The target is a eukaryotic peptide-methionine (R)-S-oxide reductase, or a domain of one, an enzyme that repairs oxidized methionine. The site spans several strands and neighbouring loops, with hydrophobic patches set among acidic side chains. The binder is an antibody Fv.

Target sequence: MSASSTIGSASSSASSSTQRSPEQWRAVLSPAQFRVLRQAGTEPPNSYNKAEYSPGKIAPSQSYHCVGCDAPLYRGSTLFDSHCGWPAFYEAIDGALDLVRDTSMGMTRTEMRCANCKSHLGHVFYDEGYKNPTNERHCVNSVCLKLK

Starting design: VH: DVQLQESGPSLVKPSQTLSLTCSVTGDTTTSDEISWIRKFPGNRLEYMGYVSYTGRTEYNPSLKSRISITRDTSKNQYYLDLNSVTTEDTATYYCANRNYLYWGQGTLVTVSA VL: DIVLTQSPATLSVTPGNSVSLSCRASQSVQVVLHWYQQKSHESPRLLIKYARFRLSGIPSRFSGSGSGTDFTLSINSVETEDFGMYFCQQAWELPLTFGGGTKLEIK

Modelled complex:
């Protein structure tokens, strides 16, 4: 019986991906990804791949996953065009996010973090008058996501 | 961390409204969103609905004509009202946060004449 | 609603042996499938989220696998504290739904 095929990879992949040191994070993330996911940076507006973030062109069976830990975060069907310069979603997969109060810069915003690995994703805004089902805008840095 | 506790009557008569409270204590830095789940005799679990931190609700369609979930953020309390109960609503009722890491202890509500 | 079917309904095992619990969904839930343990007189305890991610504090003898419609919870070398009910739950679409449970009991 091979001990290496069942014990190590499942355990480290499932729980331990959230327990990386800064050096381990730098080994698996690009510099741009690290700055956003681990240092709470913001990617430039309009810098994302439009083909992967076009509402109506993403299959309902597809979802966007955290690039840091591969946890599913958003169903493709929740993508919408908010004209804000970043990908926008109106609803996360249930339980996918930690929501954290952010009072920096003298205003209150709600920061979104991946609930699994605690990486910074962006901010959510409420009650802006959108006609989507939740009236929410999850403004997400595209470098945090991979479409699957 | 976050602690949740359900409270309310343990016995409700048929046709009345079942009313429960979920009291939330602990860490105040995260926005709380609360779900209600019940467990019937025979170990069947049913998601009832939730209320978002802005007060928006989503209900299980099987209950939508009878259920109301509300909140009082000044008290960190969340409320479940289930109207027109029958003996089939006898269950243990839980509140939980939306990522389901934290659950209350559960409260058994018996619906009986 | 997405129906989750768990099998077997009851699983009798001698401590030290390994078991696998099955959860089958009526339509794809991708990987958005969670596993809970519930012991008598306790609240449900989340063990595994997204099919394979074990929560902090959960013993390494628990593991999960699967995607789409077929999912498995494995317990390697069952301990006496593991006896109780196990539920799967999908969170891919609302309403959230649970499986009917598997009772793990001592043989």
């Amino acid at each position: 019986m091979s001990a290496s095929s069942t014990i190590g990879s499942a355990s480290s992949s499932a729980s331990s991906s959230t327990q990386r040191s800064p050096e381990q994070w730098r080994a698996v993330l690009s510099p741009a990804q690290f700055r956003v996911l681990r240092q709470a940076g913001t990617e430039p507006p309009n810098s994302y791949n439009k083909a992967e973030y076009s509402p109506g062109k993403i299959a309902p069976s597809q979802s966007y996953h955290c690039v840091g830990c591969d946890a599913p975060l958003y169903r493709g069907s929740t993508l919408f065009d908010s004209h804000c310069g970043w990908p926008a979603f109106y609803e996360a997969i249930d339980g996918a996010l930690d929501l954290v109060r952010d009072t920096s810069m003298g205003m209150t915003r709600t920061e979104m973090r991946c609930a699994n690995c605690k990486s910074h994703l962006g901010h959510v805004f409420y009650d802006e008058g959108y006609k989507n089902p939740t009236n929410e805008r999850h403004c997400v840095n595209s470098v945090c996501l991979k479409l699957k | 961390d976050v602690q949740l506790q359900e409270s309310g009557p343990s016995l409700v008569k048929p046709s009345q409204t079942l009313s429960l409270t979920c009291s939330v204590t602990g860490d105040t830095t995260t926005s709380d969103e609360i779900s209600w789940i019940r467990k019937f005799p025979g170990n069947r679990l049913e998601y009832m609905g939730y209320v978002s931190y802005t007060g928006r609700t989503e209900y299980n369609p099987s209950l939508k004509s009878r259920i109301s979930i509300t909140r009082d953020t000044s008290k960190n309390q969340y409320y479940l009202d289930l109207n027109s109960v029958t003996t089939e609503d006898t269950a243990t009722y839980y509140c939980a946060n939306r990522n389901y890491l934290y659950w209350g202890q559960g409260t058994l509500v018996t619906v009986s004449a | 609603d997405i129906v989750l079917t768990q099998s077997p309904a009851t699983l009798s095992v001698t401590p030290g042996n390994s078991v696998s619990l099955s959860c089958r969904a009526s339509q794809s839930v991708q990987v958005v499938l969670h596993w809970y343990q519930q012991k008598s007189h306790e609240s449900p305890r989340l063990l595994i989220k997204y099919a394979r991610f074990r929560l902090s504090g959960i013993p390494s003898r628990f593991s999960g696998s699967g995607s789409g419609t077929d999912f498995t919870l494995s317990i390697n070398s069952v301990e006496t504290e593991d006896f109780g009910m196990y539920f799967c739950q999908q969170a891919w679409e609302l309403p959230l739904t649970f499986g009917g449970g598997t009772k793990l009991e001592i043989k």

Binder residues carry H: for the heavy chain or L: for the light chain, and target residues have no prefix. Numbering runs sequentially along each chain, without an antibody scheme. Every structure and outcome here comes from computation, and none has been measured.

## Variant 1

Q: What comes of changing H:threonine 54 to leucine, L:phenylalanine 53 to proline and L:arginine 54 to proline?

A: The variant ranks about the same as the start, which is kept. H:Leu54 lies against Tyr126 just as the threonine does. L:Pro53 gives up the ring's contacts with Ala14 and Ala71, which may be dispensable or offset by gains such as a salt bridge from H:Arg56 to Asp127.

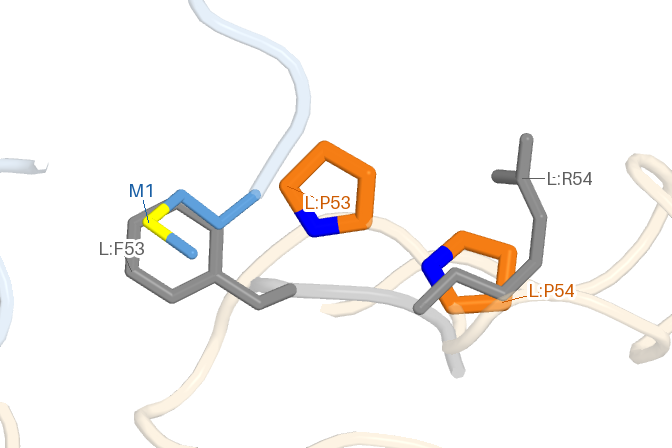
L:phenylalanine 53 to proline and L:arginine 54 to proline are overlaid on the new pose near Met1, with old side chains gray, new ones orange and the target blue. In every panel, a dashed line is a polar contact in that particular model; the text follows the consensus of the predictions, so the two can differ.

## Variant 2

Q: How does the design fare with H:threonine 29 to aspartate, H:asparagine 99 to histidine, L:glutamine 30 to histidine and L:valine 32 to methionine?

A: It ranks far worse and cannot be placed reliably on the target. Of the original residues, only L:Val32 makes firm contact, against Pro72 and Ile93. A longer methionine might crowd that patch, but no mutation can be singled out.

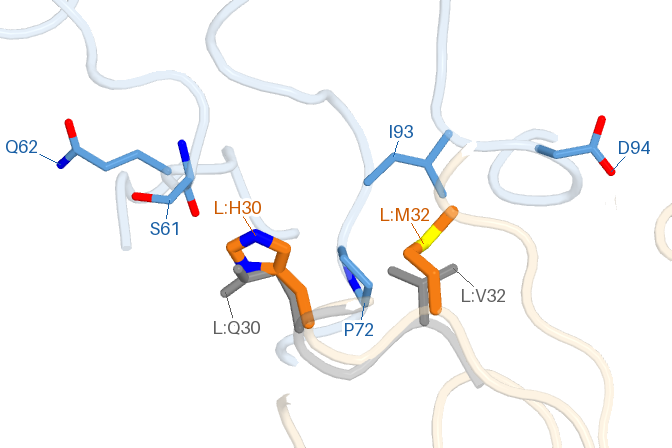
L:valine 32 to methionine and L:glutamine 30 to histidine are overlaid on the earlier pose near Ser61, Pro72 and Ile93.

## Variant 3

Q: What follows from H:tyrosine 50 to serine, H:arginine 56 to tyrosine, L:tyrosine 50 to glycine and L:tryptophan 92 to asparagine?

A: The set is predicted to impair binding severely, and no dependable pose emerges. It removes the L:Tyr50 ring from Ala71 and Pro72, the L:Trp92 ring from Ser63, Arg75 and Ile93, and the charge that pairs H:Arg56 with Glu136. Losing so much aromatic surface is a plausible cause.

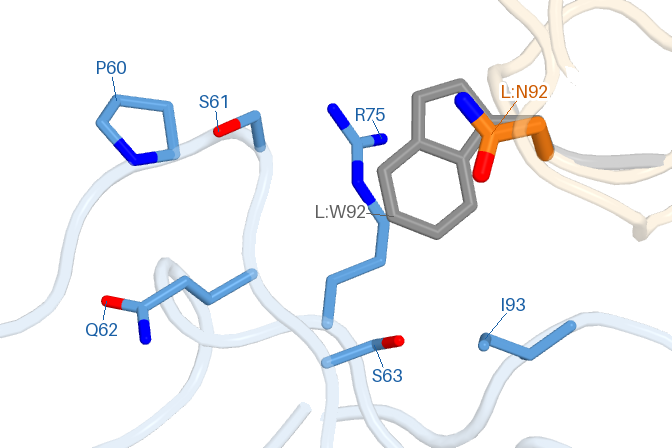
L:tryptophan 92 to asparagine is overlaid on the earlier pose near Ser63, Arg75 and Ile93.

## Variant 4

Q: What does H:threonine 29 to aspartate do alone?

A: Predicted binding is essentially unchanged, so the start stays. Threonine only grazes Leu99, Val100 and Arg101, and aspartate grazes Val100. This mutation by itself therefore does not account for variant 2.

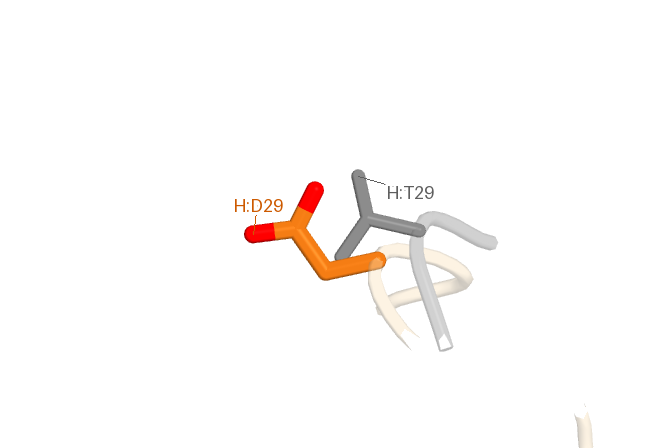
H:threonine 29 to aspartate is overlaid on the new pose, with no target residue close enough to draw.

## Variant 5

Q: What is the effect of H:glutamate 58 to arginine, in CDR-H2?

A: It is predicted to improve binding and gives the best design so far. Glutamate has no stable partner, whereas arginine forms a salt bridge with Glu91. The pose shifts, and H:Arg56 pairs with Asp127. Positive charge appears to suit this acidic part of the site.

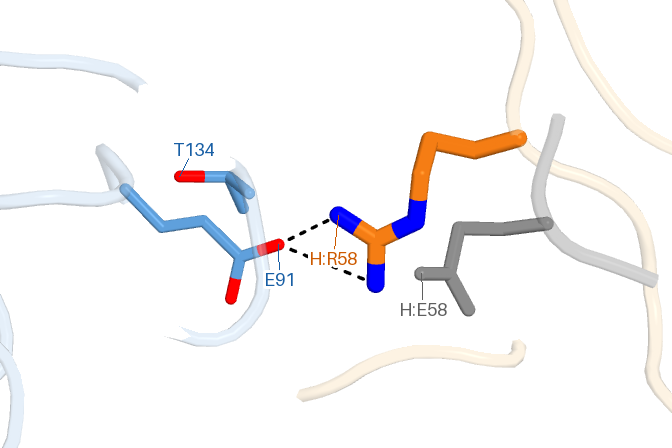
H:glutamate 58 to arginine is shown with Glu91 and Thr134.

## Variant 6

Q: With H:Arg58 in place, what comes of H:serine 31 to isoleucine, H:tyrosine 53 to phenylalanine and L:leucine 96 to proline?

A: The variant ranks better, and all three mutations carry forward. In CDR-H1, H:Ile31 keeps the backbone hydrogen bond to Leu99 and adds packing along Leu99, Val100 and Arg101. H:Phe53 loses the hydroxyl's bond to Thr110 but reaches Tyr126, while L:Pro96 only brushes Asp94. New hydrogen bonds join H:Asn99 to Asp98 and H:Tyr100 to Asp94. Greater nonpolar contact may help, though the credit belongs to the set.

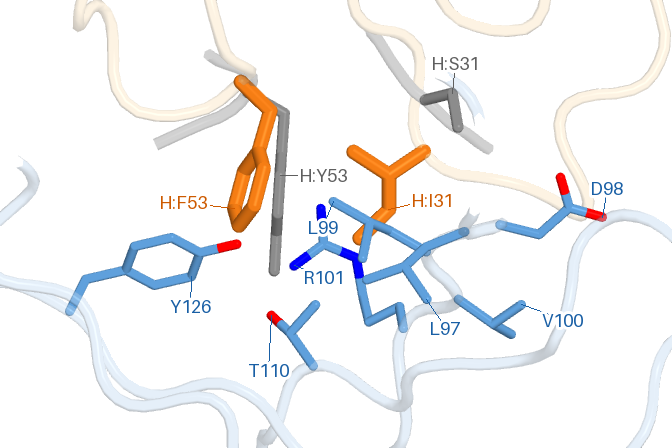
H:tyrosine 53 to phenylalanine and H:serine 31 to isoleucine are shown with Leu99, Val100, Arg101, Thr110 and Tyr126.

## Variant 7

Q: What happens with H:arginine 56 to lysine, H:arginine 98 to serine, H:tyrosine 102 to glutamate and L:phenylalanine 53 to glycine?

A: This ranks worse than the best design so far. Lysine preserves the salt bridge to Asp127, but H:Ser98 cannot keep the one to Asp94. That loss in CDR-H3 is a reasonable suspect, even though H:Arg58 reaches Asp94 in the shifted pose.

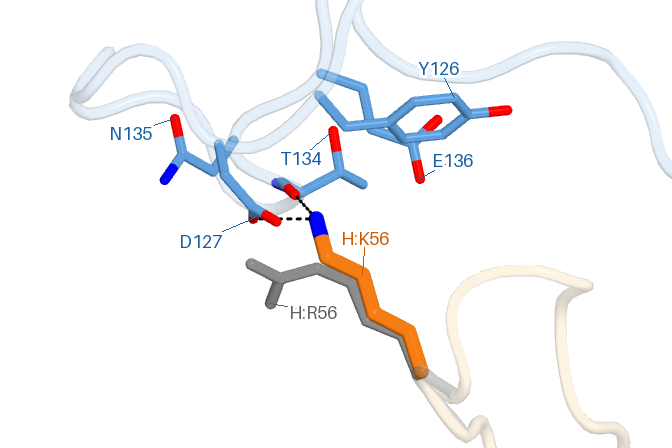
H:arginine 56 to lysine is shown with Asp127, Thr134 and Glu136.

## Variant 8

Q: How do H:isoleucine 31 to tryptophan, H:threonine 54 to leucine and L:arginine 52 to lysine affect the design?

A: Its rank hardly moves, and the mutations are not kept. H:Trp31 makes the same contacts as isoleucine, including the backbone bond, and H:Leu54 still meets Tyr126. L:Lys52 loses the salt bridge to Asp70, perhaps balanced by one from H:Arg56 to Glu136 as the pose shifts.

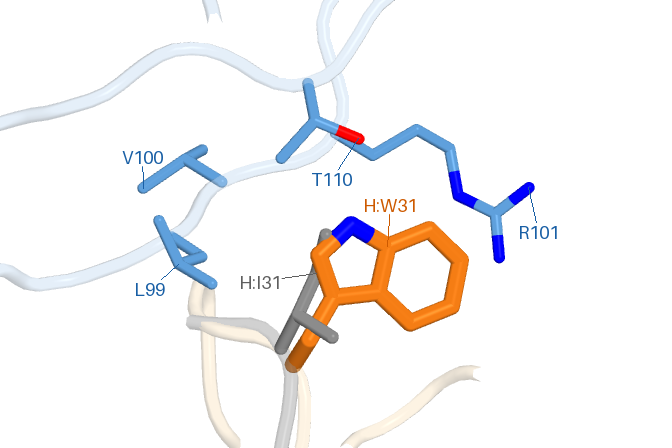
H:isoleucine 31 to tryptophan is shown with Leu99, Val100, Arg101 and Thr110.

## Variant 9

Q: What about H:isoleucine 31 to tyrosine, H:arginine 56 to tyrosine and H:tyrosine 102 to glutamate?

A: Together they are predicted to impair binding. H:Tyr31 keeps its hold on the strand, but H:Tyr56 trades the Asp127 salt bridge for contacts with Pro133 and Thr134. The lost charge pair may matter. H:Glu102 has no lasting contact, yet it also occurs in variant 7 and cannot be ruled out.

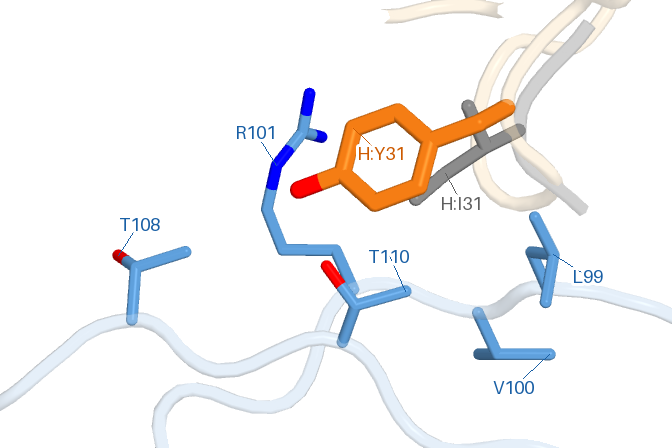
H:isoleucine 31 to tyrosine is shown with Leu99, Val100, Arg101 and Thr110.

## Variant 10

Q: What does L:tyrosine 50 to glutamate do in CDR-L2?

A: The design ranks worse. Tyrosine covers Ala71 and Pro72, while glutamate meets only Pro72. The pose shifts, and H:Asn99 loses its bond to Asp98. This small nonpolar patch seems to prefer a ring to a charge.

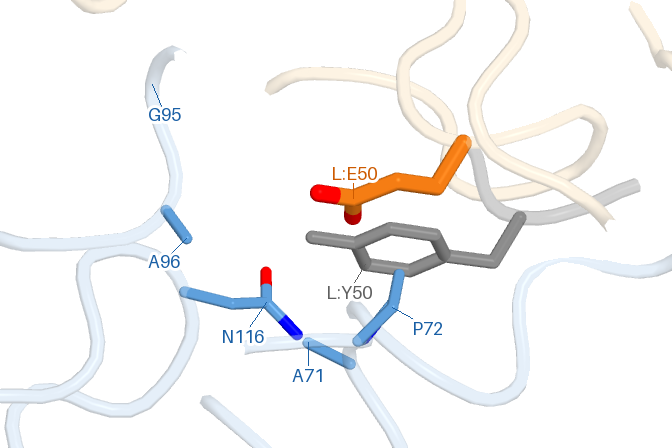
L:tyrosine 50 to glutamate is shown with Ala71, Pro72 and Asn116.

## Variant 11

Q: What results from H:threonine 29 to isoleucine, H:threonine 57 to alanine, H:asparagine 99 to threonine and L:glutamate 93 to leucine?

A: The combination is predicted to improve binding and becomes the best design so far. H:Ile29 rests against Val100, which threonine only skims, and L:Pro96 settles onto Asp94. H:Thr99 gives up the bond to Asp98, H:Ala57 has no steady partner, and L:Leu93 remains marginal beside Arg75. Added packing may explain the gain, but no mutation is tested alone.

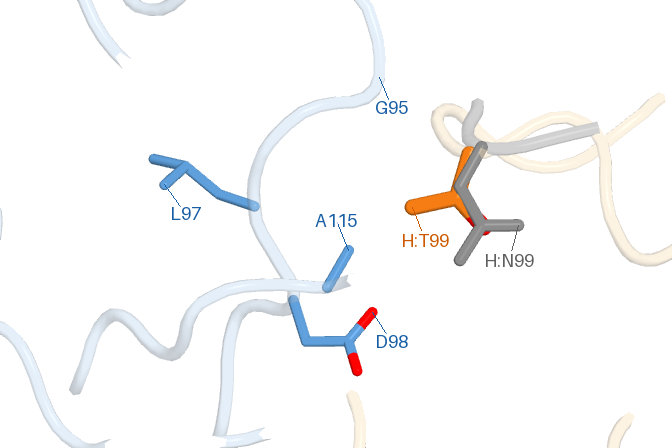
H:asparagine 99 to threonine is shown with Gly95, Leu97, Asp98 and Ala115.

## Variant 12

Q: How does that design respond to H:arginine 98 to tyrosine, L:glutamine 30 to tyrosine, L:phenylalanine 53 to tryptophan and L:alanine 91 to proline?

A: It ranks far worse. Every new residue touches the target, with L:Trp53 lying across Asp70, Ala71 and Asn116. However, H:Tyr98 cannot form the Asp94 salt bridge, and H:Ile31 loses its backbone bond and its packing against Leu99 and Val100. Those losses apparently outweigh the additions.

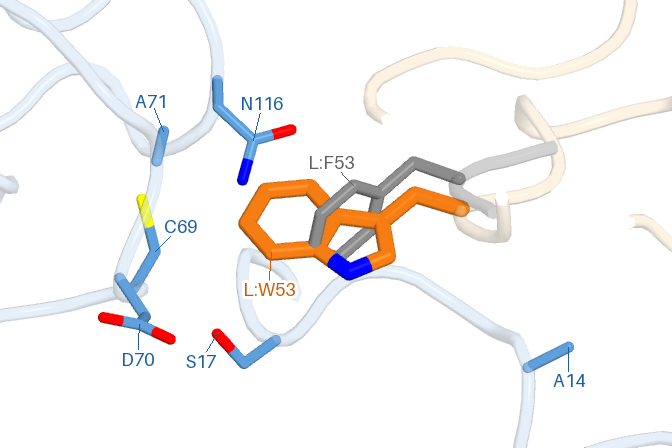
L:phenylalanine 53 to tryptophan is shown with Ala14, Asp70, Ala71 and Asn116.

## Variant 13

Q: What follows from H:isoleucine 31 to methionine, H:tyrosine 100 to histidine, L:valine 32 to leucine and L:proline 96 to tyrosine?

A: These mutations are predicted to impair binding greatly. H:Met31 loses hold of the Leu99 strand, and H:His100 lacks tyrosine's hydrogen bond to Asp94. The new light-chain residues keep their partners, but L:Trp92 slips off Ser63 and Ile93. With losses on both chains, the cause remains unresolved.

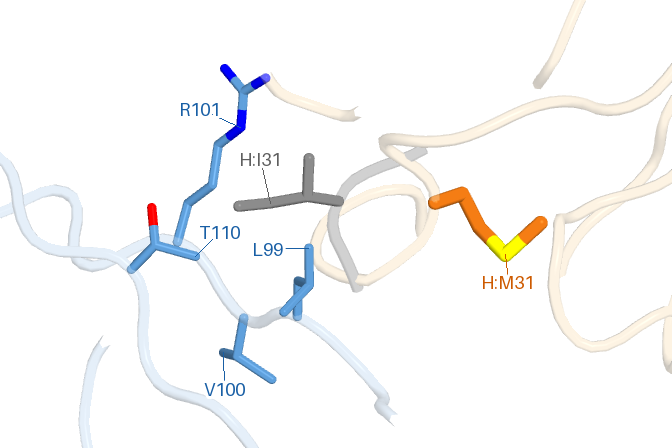
H:isoleucine 31 to methionine is shown with Leu99, Val100, Arg101 and Thr110.

## Variant 14

Q: What comes of H:arginine 56 to asparagine, L:valine 31 to tryptophan, L:phenylalanine 53 to threonine and L:tryptophan 92 to leucine?

A: The result ranks far worse. L:Leu92 keeps the backbone hydrogen bond to Arg75 but loses tryptophan's packing, and H:Asn56 reduces the Asp127 salt bridge to a hydrogen bond. Although L:Trp31 gains contacts around Pro72, the pose shifts and H:Ile31 releases Leu99 and Val100. As in variant 3, replacing H:Arg56, L:Trp92 or both may be costly.

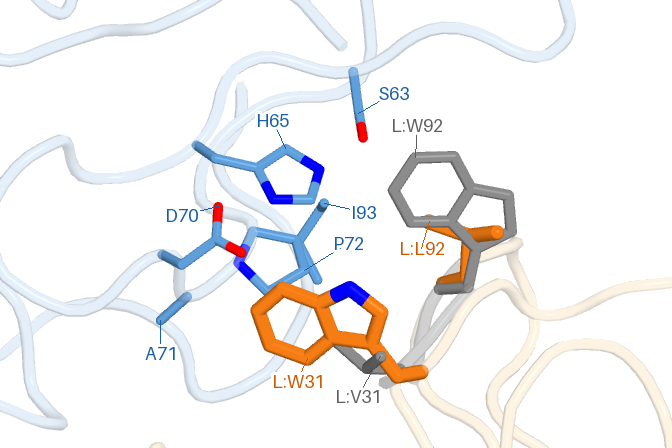
L:tryptophan 92 to leucine and L:valine 31 to tryptophan are overlaid on the new pose near Ser63, His65, Pro72 and Ile93.

## Variant 15

Q: What happens with H:threonine 99 to tryptophan, H:tyrosine 100 to phenylalanine, L:tyrosine 50 to arginine and L:leucine 94 to proline?

A: The variant ranks worse. H:Phe100 lacks the hydroxyl for bonding to Asp94, and L:Pro94 also leaves that residue, although H:Trp99 now lies against it. L:Arg50 gains a bond to Asn116 but uncovers Ala71, as glutamate does there. The shifted pose again breaks the H:Ile31 backbone bond. Any of these losses could contribute.

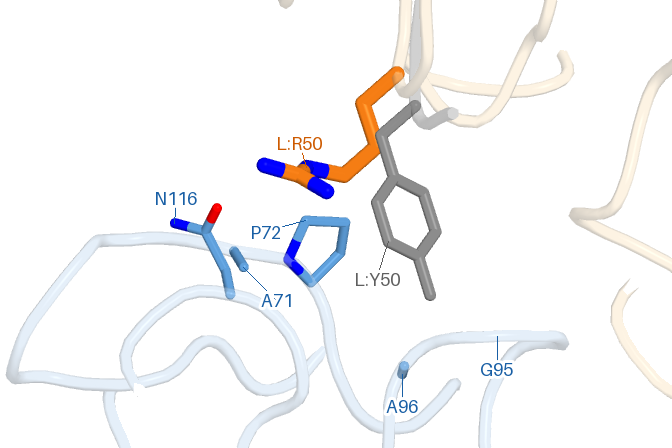
L:tyrosine 50 to arginine is shown with Ala71, Pro72 and Asn116.

## What the target wants

Variant 11 is the best overall, carrying its own mutations and those of variants 5 and 6. It ranks far better than the start, and its interface is predicted with confidence.

Final design: VH: DVQLQESGPSLVKPSQTLSLTCSVTGDTITIDEISWIRKFPGNRLEYMGYVSFTGRARYNPSLKSRISITRDTSKNQYYLDLNSVTTEDTATYYCANRTYLYWGQGTLVTVSA VL: DIVLTQSPATLSVTPGNSVSLSCRASQSVQVVLHWYQQKSHESPRLLIKYARFRLSGIPSRFSGSGSGTDFTLSINSVETEDFGMYFCQQAWLLPPTFGGGTKLEIK

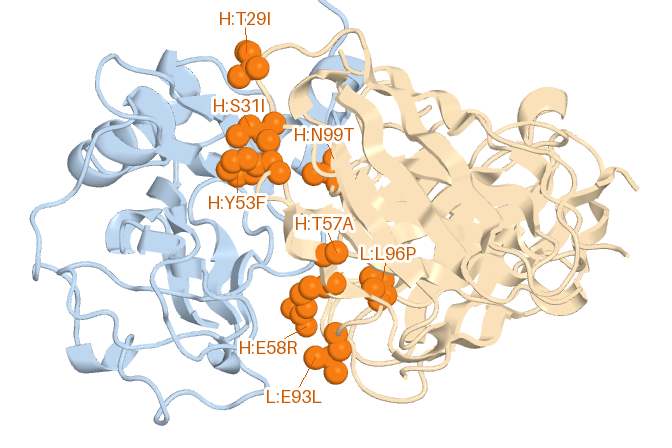
The final complex shows the target in pale blue, the binder in pale orange and side chains that differ from the start as orange spheres.

The predictions favor a backbone hydrogen bond from H:Ile31 to Leu99, surrounded by nonpolar packing from H:Ile29, H:Ile31 and H:Phe53. They favor positive charge facing the target's acids, with H:Arg58 at Glu91, H:Arg56 at Asp127 and H:Arg98 at Asp94, where H:Tyr100 adds a hydrogen bond. On the light chain, they favor aromatic L:Tyr50 and L:Trp92, with compact valines alongside, over the patch formed by Ala71, Pro72 and Ile93.

Single mutations support H:Arg58 and L:Tyr50, while the rest is inferred from combinations. The predictions argue against placing a charge over Ala71 and Pro72, stripping those rings or heavy-chain salt bridges, and gaining bulky contacts at the expense of the backbone bond to Leu99.